Client: The target is a GAF domain-containing protein from Streptomyces, possibly just one domain of it.

Target sequence: MHDVMAARHRAVLERLEAELSGGRALQGIPAVKEALAEGRVETLLLAADRSGDPVLFASRRDPRALGTEPAALGGDTAAFSAPAAPLLLRSAVLGGASFTEILPPMRCTDGVAALLRY

Starting antibody Fv: VH: EVQLVQSGAEVKKPGESLKISCKGSGYTDTFGPDGWVRQMPGKGLEWMGDIFLVTSRAYYSEKFKVQVTISADKSISTAYLQWSSLKASDTAMYYCARADVDYRFAFVYWGQGTLVTVSS VL: DIVMTQTPLSLSVTPGQPASISCRSSQSLVDYNGYTYLHWYLQKPGQSPQLLIYEVSNRFEGVPDRFSGSGSGTDFTLKISRVEAEDVGVYYCMQSYNIRATFGQGTKVEIK

Modelled complex:
Amino acid sequence: MHDVMAARHRAVLERLEAELSGGRALQGIPAVKEALAEGRVETLLLAADRSGDPVLFASRRDPRALGTEPAALGGDTAAFSAPAAPLLLRSAVLGGASFTEILPPMRCTDGVAALLRY
Amino acid sequence: EVQLVQSGAEVKKPGESLKISCKGSGYTDTFGPDGWVRQMPGKGLEWMGDIFLVTSRAYYSEKFKVQVTISADKSISTAYLQWSSLKASDTAMYYCARADVDYRFAFVYWGQGTLVTVSS
Amino acid sequence: DIVMTQTPLSLSVTPGQPASISCRSSQSLVDYNGYTYLHWYLQKPGQSPQLLIYEVSNRFEGVPDRFSGSGSGTDFTLKISRVEAEDVGVYYCMQSYNIRATFGQGTKVEIK
């Protein structure tokens, strides 16, 4: 059981590293949220530990709009806020992306990474 | 269906500014960027950059990143290509094209082209 | 940027004869899922470019079956089994592997 999970974890890390060097992966909330909005994400990767998850702003009217502050949504009266992981996952589902959880000791910037369609 | 209509031909002098447009109609929230492609007289196609209307985020060819600005107004489904100071060497046909994720981001839809002539 | 190199740059073909155009990329265009991000366009005289072949070998809607694409990794080929007068123009390969698309130099196809 543990050996299968460790092997899977290494495979995900190896793919992420390879795709980062090839330009088909991103890390961190700023880059990943934009790629989600653009429909570029194949697979969203989220760290299992969400204890430091920052707040993002989203729009009910434009489901791809995400921002780090309300002004980024252009005064959208349907804007709302939530922790980043649920909003990123919502955006991923709407864009047809899949989701994978990252387990310790694997780490990525902000606990967020994406494998890209392009 | 998606159609891309570009602004009309331009005749300019060196040093003048210019902003040309590409307006999409039909389906404006498709997954894929709008690209700008230059074709100098008698030459091949050169990708200048892309823009995603949804984020207004532009990505540039290294060759063109200091020469032009790519922008968008998503409220009217329009992308722009802009020069602050034209040179005679900017004389070319400029196409916009929209990539489509369903075709692995091939440029599926093309505008009719905007001919820009820069001469003293 | 990924460099796309086409050969030949010019081709003069007797009507009804085959034509073959080569395209080489400076790195692999294949993702981890096996999809290949190589496309072919035709620009007929006086017209905008039009999509001909996507993903190496898939003909776009309305493209005659005398056009075929093949290749893998970094080496790709467009073939026209029997060139017709309407096939005259410049053929371009293009990669969309990453966001910074690039075109080959183009191959001008003419009728003898």

Where does the antibody sit?

Consultant: On helix and loop residues around the target's E38, G39 and R40, extending to R24, R64 and the terminal R117 and Y118. All structures and binding effects here come from computation, not measurement. Antibody residues carry VH or VL and are numbered sequentially along each chain; unprefixed residues are the target's. Each round builds on the best design so far, the reference.

Client: Does VH F52W + Y59Q make a better binder?

Consultant: No, a far worse one is predicted. In CDR-H2, VH F52 lies against E38, R40 and Y118, while VH Y59 grazes E38 and R40. The variant has no reliable placement. Tryptophan may be too bulky, but the substitutions cannot be judged separately.

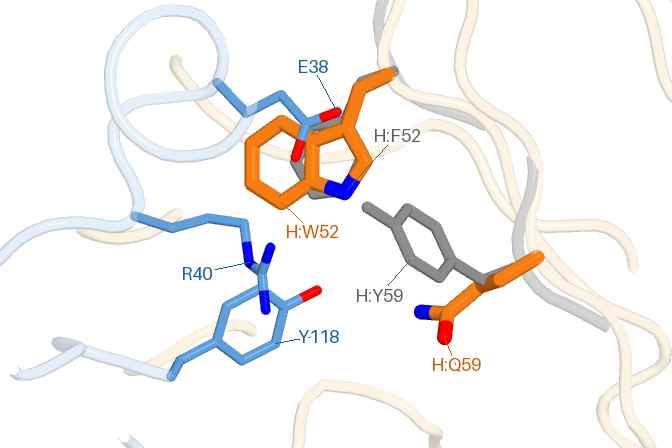
VH F52W + Y59Q is overlaid on the earlier pose, with old side chains gray, new ones orange and target E38, R40 and Y118 blue. Throughout, dashed lines are the polar contacts of just the one model drawn; the text goes by what most predictions agree on, which may be fewer bonds.

Client: Evaluate VH V54Y + VH F105G + VL I99L.

Consultant: It probably outperforms the reference, and replaces it. VH V54 touches A37 and E38; the longer tyrosine keeps A37, reaches R64, and hydrogen-bonds to D62 and the A65 backbone. Glycine gives up VH F105's packing against R117 and Y118, while VL L99 still meets R40 and Y118. Elsewhere, VH R104 gains a salt bridge to E42 and VH R57 loses one to E34. No single substitution can take the credit.

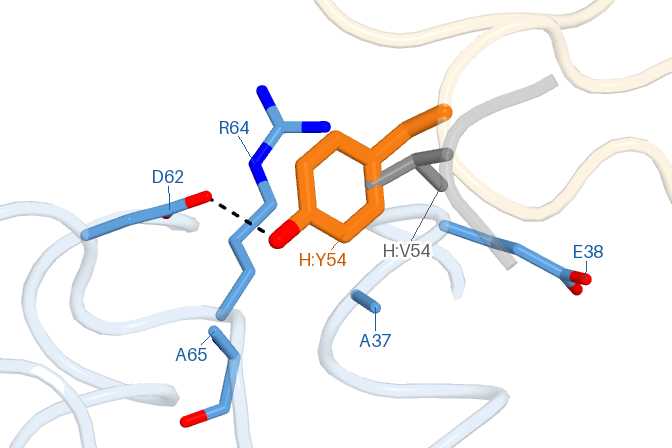
VH V54Y is shown with target A37, D62, R64 and A65.

Client: What is the expected outcome of VH F31S + T55R?

Consultant: Likely severely impaired, with no dependable binding position. VH F31 in CDR-H1 nestles among A37, E38, G39, R64, L94 and G95, and VH T55 hydrogen-bonds to E38. Serine presumably leaves that patch unfilled, and arginine may not fit despite its complementary charge.

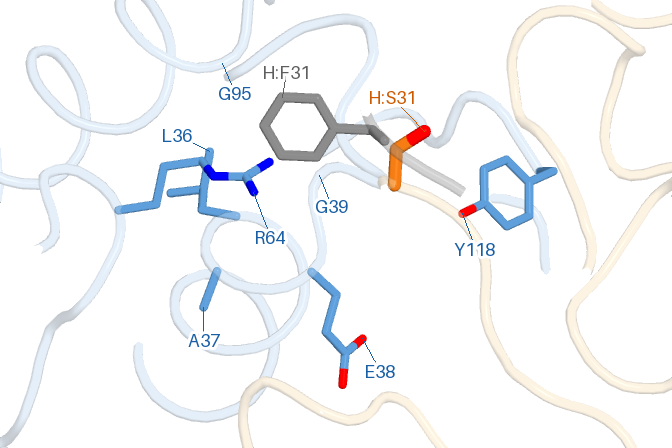
VH F31S appears with target A37, G39, R64 and G95.

Client: Does VH P33S improve the binder?

Consultant: Yes, it is predicted to, and it carries forward. The CDR-H1 proline rests on Y118, whereas serine has no lasting target contact; VH R57 meanwhile gains contact with E34. The contacts hardly explain the gain, though removing proline might let the loop settle better.

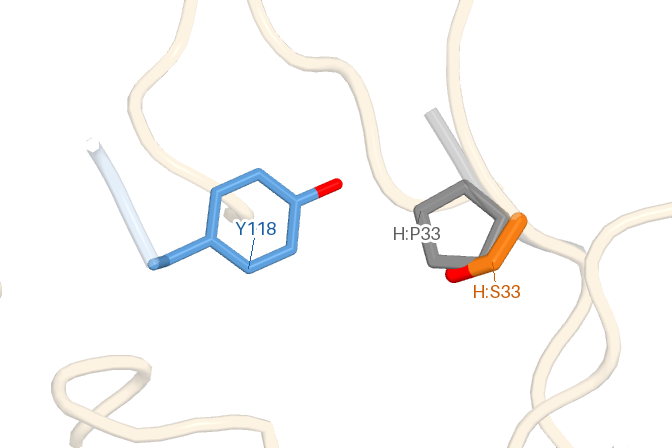
VH P33S is shown with target Y118.

Client: How does VH V101T + VL N33Q compare?

Consultant: It probably matches the reference, which stays. Threonine, shaped much like valine, preserves the CDR-H3 contacts with G39 and Y118. The longer glutamine in CDR-L1 turns a glancing contact with E42 into a fuller one, without evident benefit.

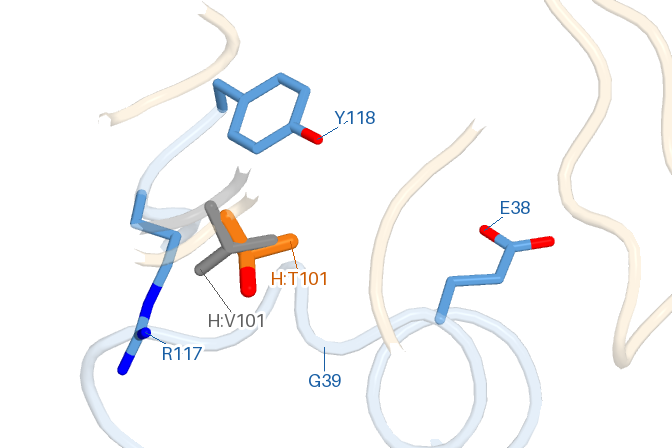
VH V101T appears with target G39 and Y118.

Client: Report the expected outcome of VH F31W + VL Y32K + VL N33H.

Consultant: Likely much impaired, and its placement is uncertain. VH F31's ring grows within its patch, and VL N33's marginal position beside E42 takes a histidine. Lysine replaces VL Y32, which contacts R15, E19, E42 and L115 and hydrogen-bonds to T43. Disturbing two well-packed aromatics together may be too costly.

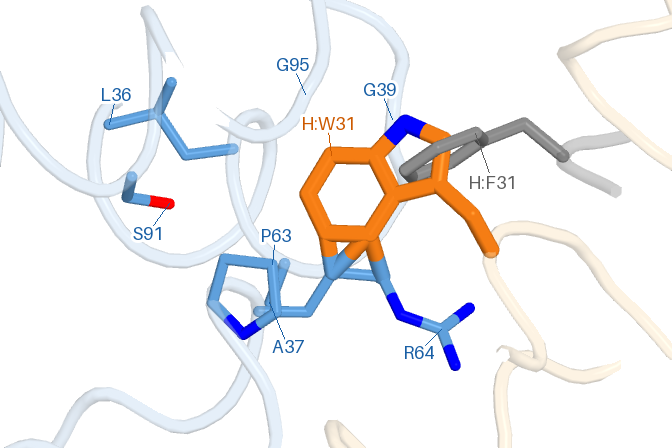
VH F31W is drawn with target A37, G39, P63 and R64.

Client: Does VH F31W + V101A make a better binder?

Consultant: No, a worse one is predicted. Tryptophan touches the same residues as phenylalanine, so its bulk adds no partners. Alanine keeps VH V101's contact with Y118 but loses G39. Crowding, lost packing or both could be responsible.

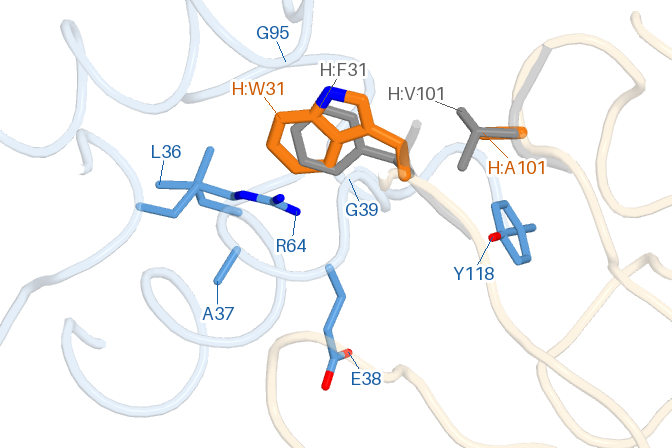
VH F31W + V101A is shown with target G39, R64, G95 and Y118.

Client: Evaluate VH G105F against the reference.

Consultant: It probably underperforms by a wide margin. Glycine only brushes Y118, and the restored ring reaches G39 and R117. However, VH Y54 loses its packing and hydrogen bond with D62, and VH F31 loses E38. This lone substitution suggests that bulk here shifts the antibody away from more valuable contacts.

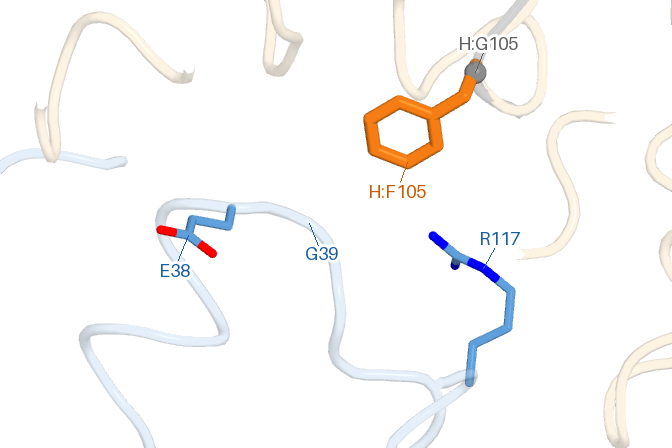
VH G105F appears with target E38, G39 and R117, the old binder overlaid on the new pose.

Client: What should I expect from VH Y59W + G105T?

Consultant: Likely greatly impaired binding, with no trustworthy pose. In the reference, VH Y59 hydrogen-bonds to E38, and tryptophan lacks its hydroxyl. Threonine adds a branched side chain where VH G105 skims Y118. Either could spoil the fit.

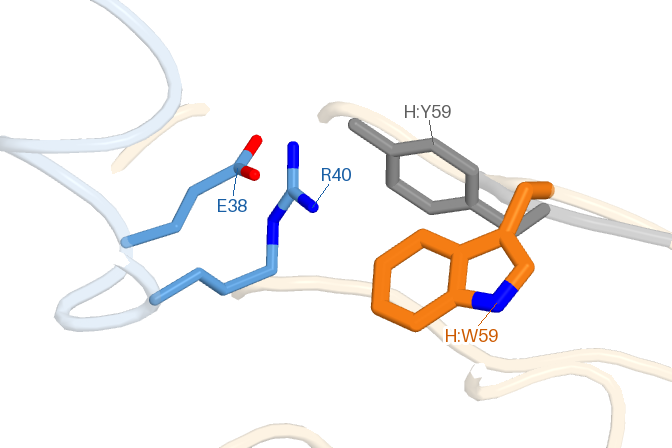
VH Y59W is overlaid on the earlier pose with target E38 and R40.

Client: Does VH F52N improve binding?

Consultant: No, predicted binding is far worse, and the variant cannot be placed reliably. Phenylalanine lies against E38 and R40, probably covering their nonpolar stems in a way that small, polar asparagine cannot. With the earlier tryptophan variant, this suggests that both size and shape matter.

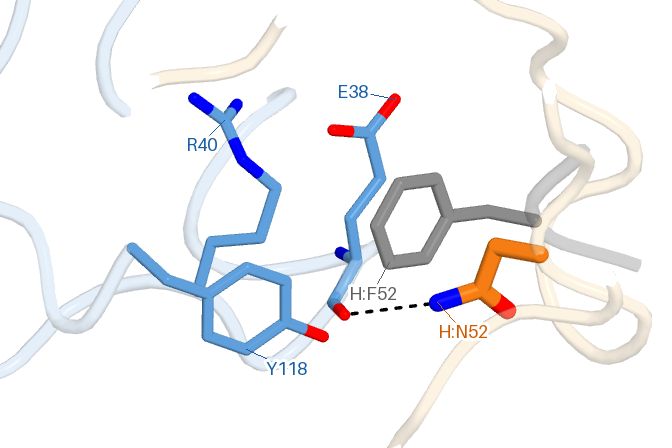
VH F52N is shown with target E38, R40 and Y118.

Client: Evaluate VH D100P + VL A101R.

Consultant: It probably outperforms the reference, and both substitutions are kept. Neither position, in CDR-H3 and CDR-L3 respectively, steadily touches the target before or after. Elsewhere, VH G32 gains a backbone-to-backbone hydrogen bond with E38, and VH V101 loses Y118. The effect seems indirect, perhaps through loop shape, and could come from either substitution.

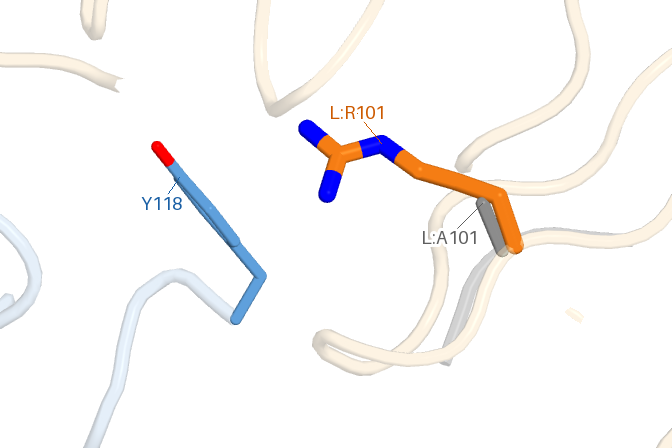
VL A101R appears with target Y118.

Client: Report the expected outcome of VH F31Q + VH R104S + VL R101L.

Consultant: Likely heavily impaired, with no convincing pose. Glutamine removes VH F31's widely packed ring, serine removes VH R104's salt bridge to E42, and leucine replaces the newly adopted VL R101, which has no steady target contact. Their shares of the loss are unknown.

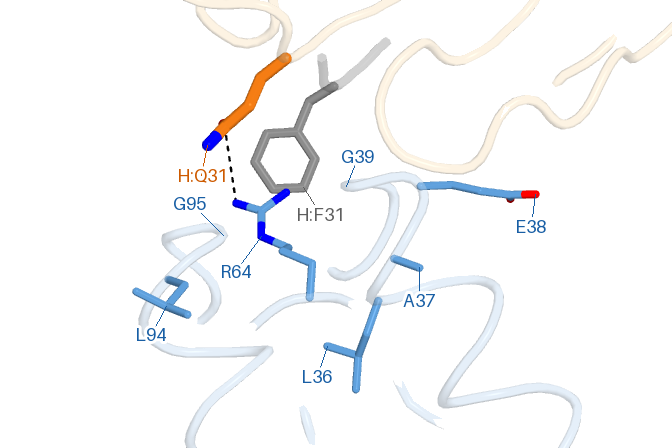
VH F31Q is drawn with target A37, R64, L94 and G95.

Client: Does VH R57K + Y59A + R104P make a better binder?

Consultant: No, a far worse one is expected, without a credible pose. VH R57 forms a salt bridge with E38, VH Y59 hydrogen-bonds to it, and VH R104 pairs with E42. Lysine keeps the charge with less reach, while alanine and proline cannot supply those bonds. Easing any repulsion between VH R104 and target R117 apparently does not compensate.

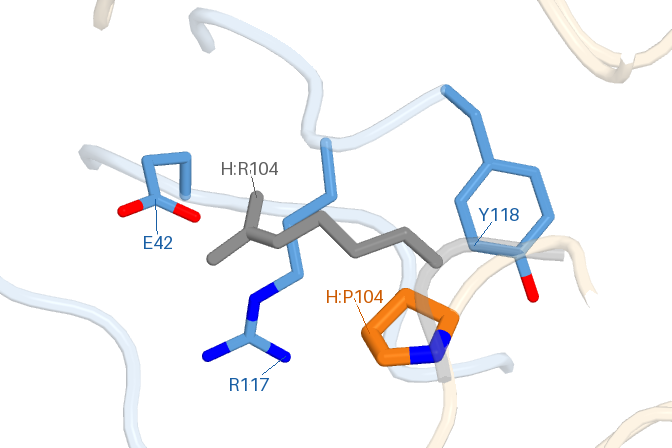
VH R104P is overlaid on the earlier pose with target E42, R117 and Y118.

Client: How does VH F31W + VL Y32R compare?

Consultant: It probably underperforms the reference. Arginine keeps tyrosine's contact with R15 and adds a salt bridge to E19. Tryptophan again meets the same partners, but VH G32's backbone bond to E38 disappears. Every variant with VH F31W falls behind, which casts suspicion on it, although it never appears alone.

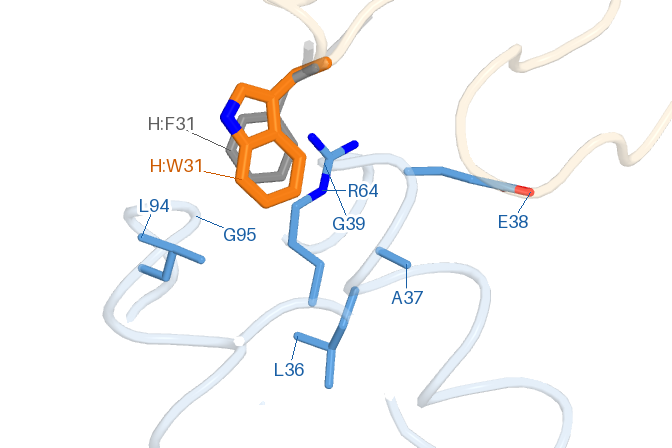
VH F31W is shown with target E38, G39, R64 and L94.

Client: Which design is best overall?

Consultant: The one carrying VH P33S + V54Y + D100P + F105G and VL I99L + A101R. It has a confidently modelled interface and is predicted to bind far better than the start.

Final sequence: VH: EVQLVQSGAEVKKPGESLKISCKGSGYTDTFGSDGWVRQMPGKGLEWMGDIFLYTSRAYYSEKFKVQVTISADKSISTAYLQWSSLKASDTAMYYCARAPVDYRGAFVYWGQGTLVTVSS VL: DIVMTQTPLSLSVTPGQPASISCRSSQSLVDYNGYTYLHWYLQKPGQSPQLLIYEVSNRFEGVPDRFSGSGSGTDFTLKISRVEAEDVGVYYCMQSYNLRRTFGQGTKVEIK

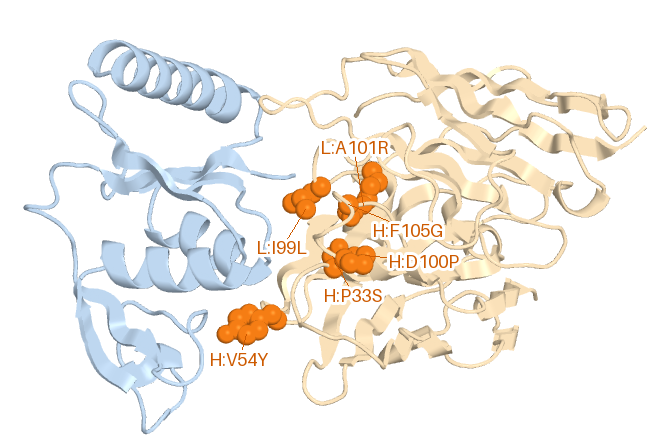
The whole final complex shows the target in pale blue, the binder in pale orange and side chains differing from the start as orange spheres.

Client: What does this target want from a binder?

Consultant: The predictions favor phenylalanines at VH 31, against the patch spanning G39, R64 and G95, and at VH 52, against E38 and R40, with a tyrosine at VH 54 reaching D62. They favor keeping polar partners for the glutamates: VH T55, VH R57 and VH Y59 for E38, and VH R104 for E42. In the final model, VL D31, VL Y37 and VL Y97 hold R24, while VL L99 covers R40 and Y118.

Serine at VH 33 and glycine at VH 105 are preferred despite touching little. The predictions argue against bulk at VH 105 or a small polar residue at VH 52 and, from combined substitutions only, against replacing VH F31 or stripping the glutamates of their partners.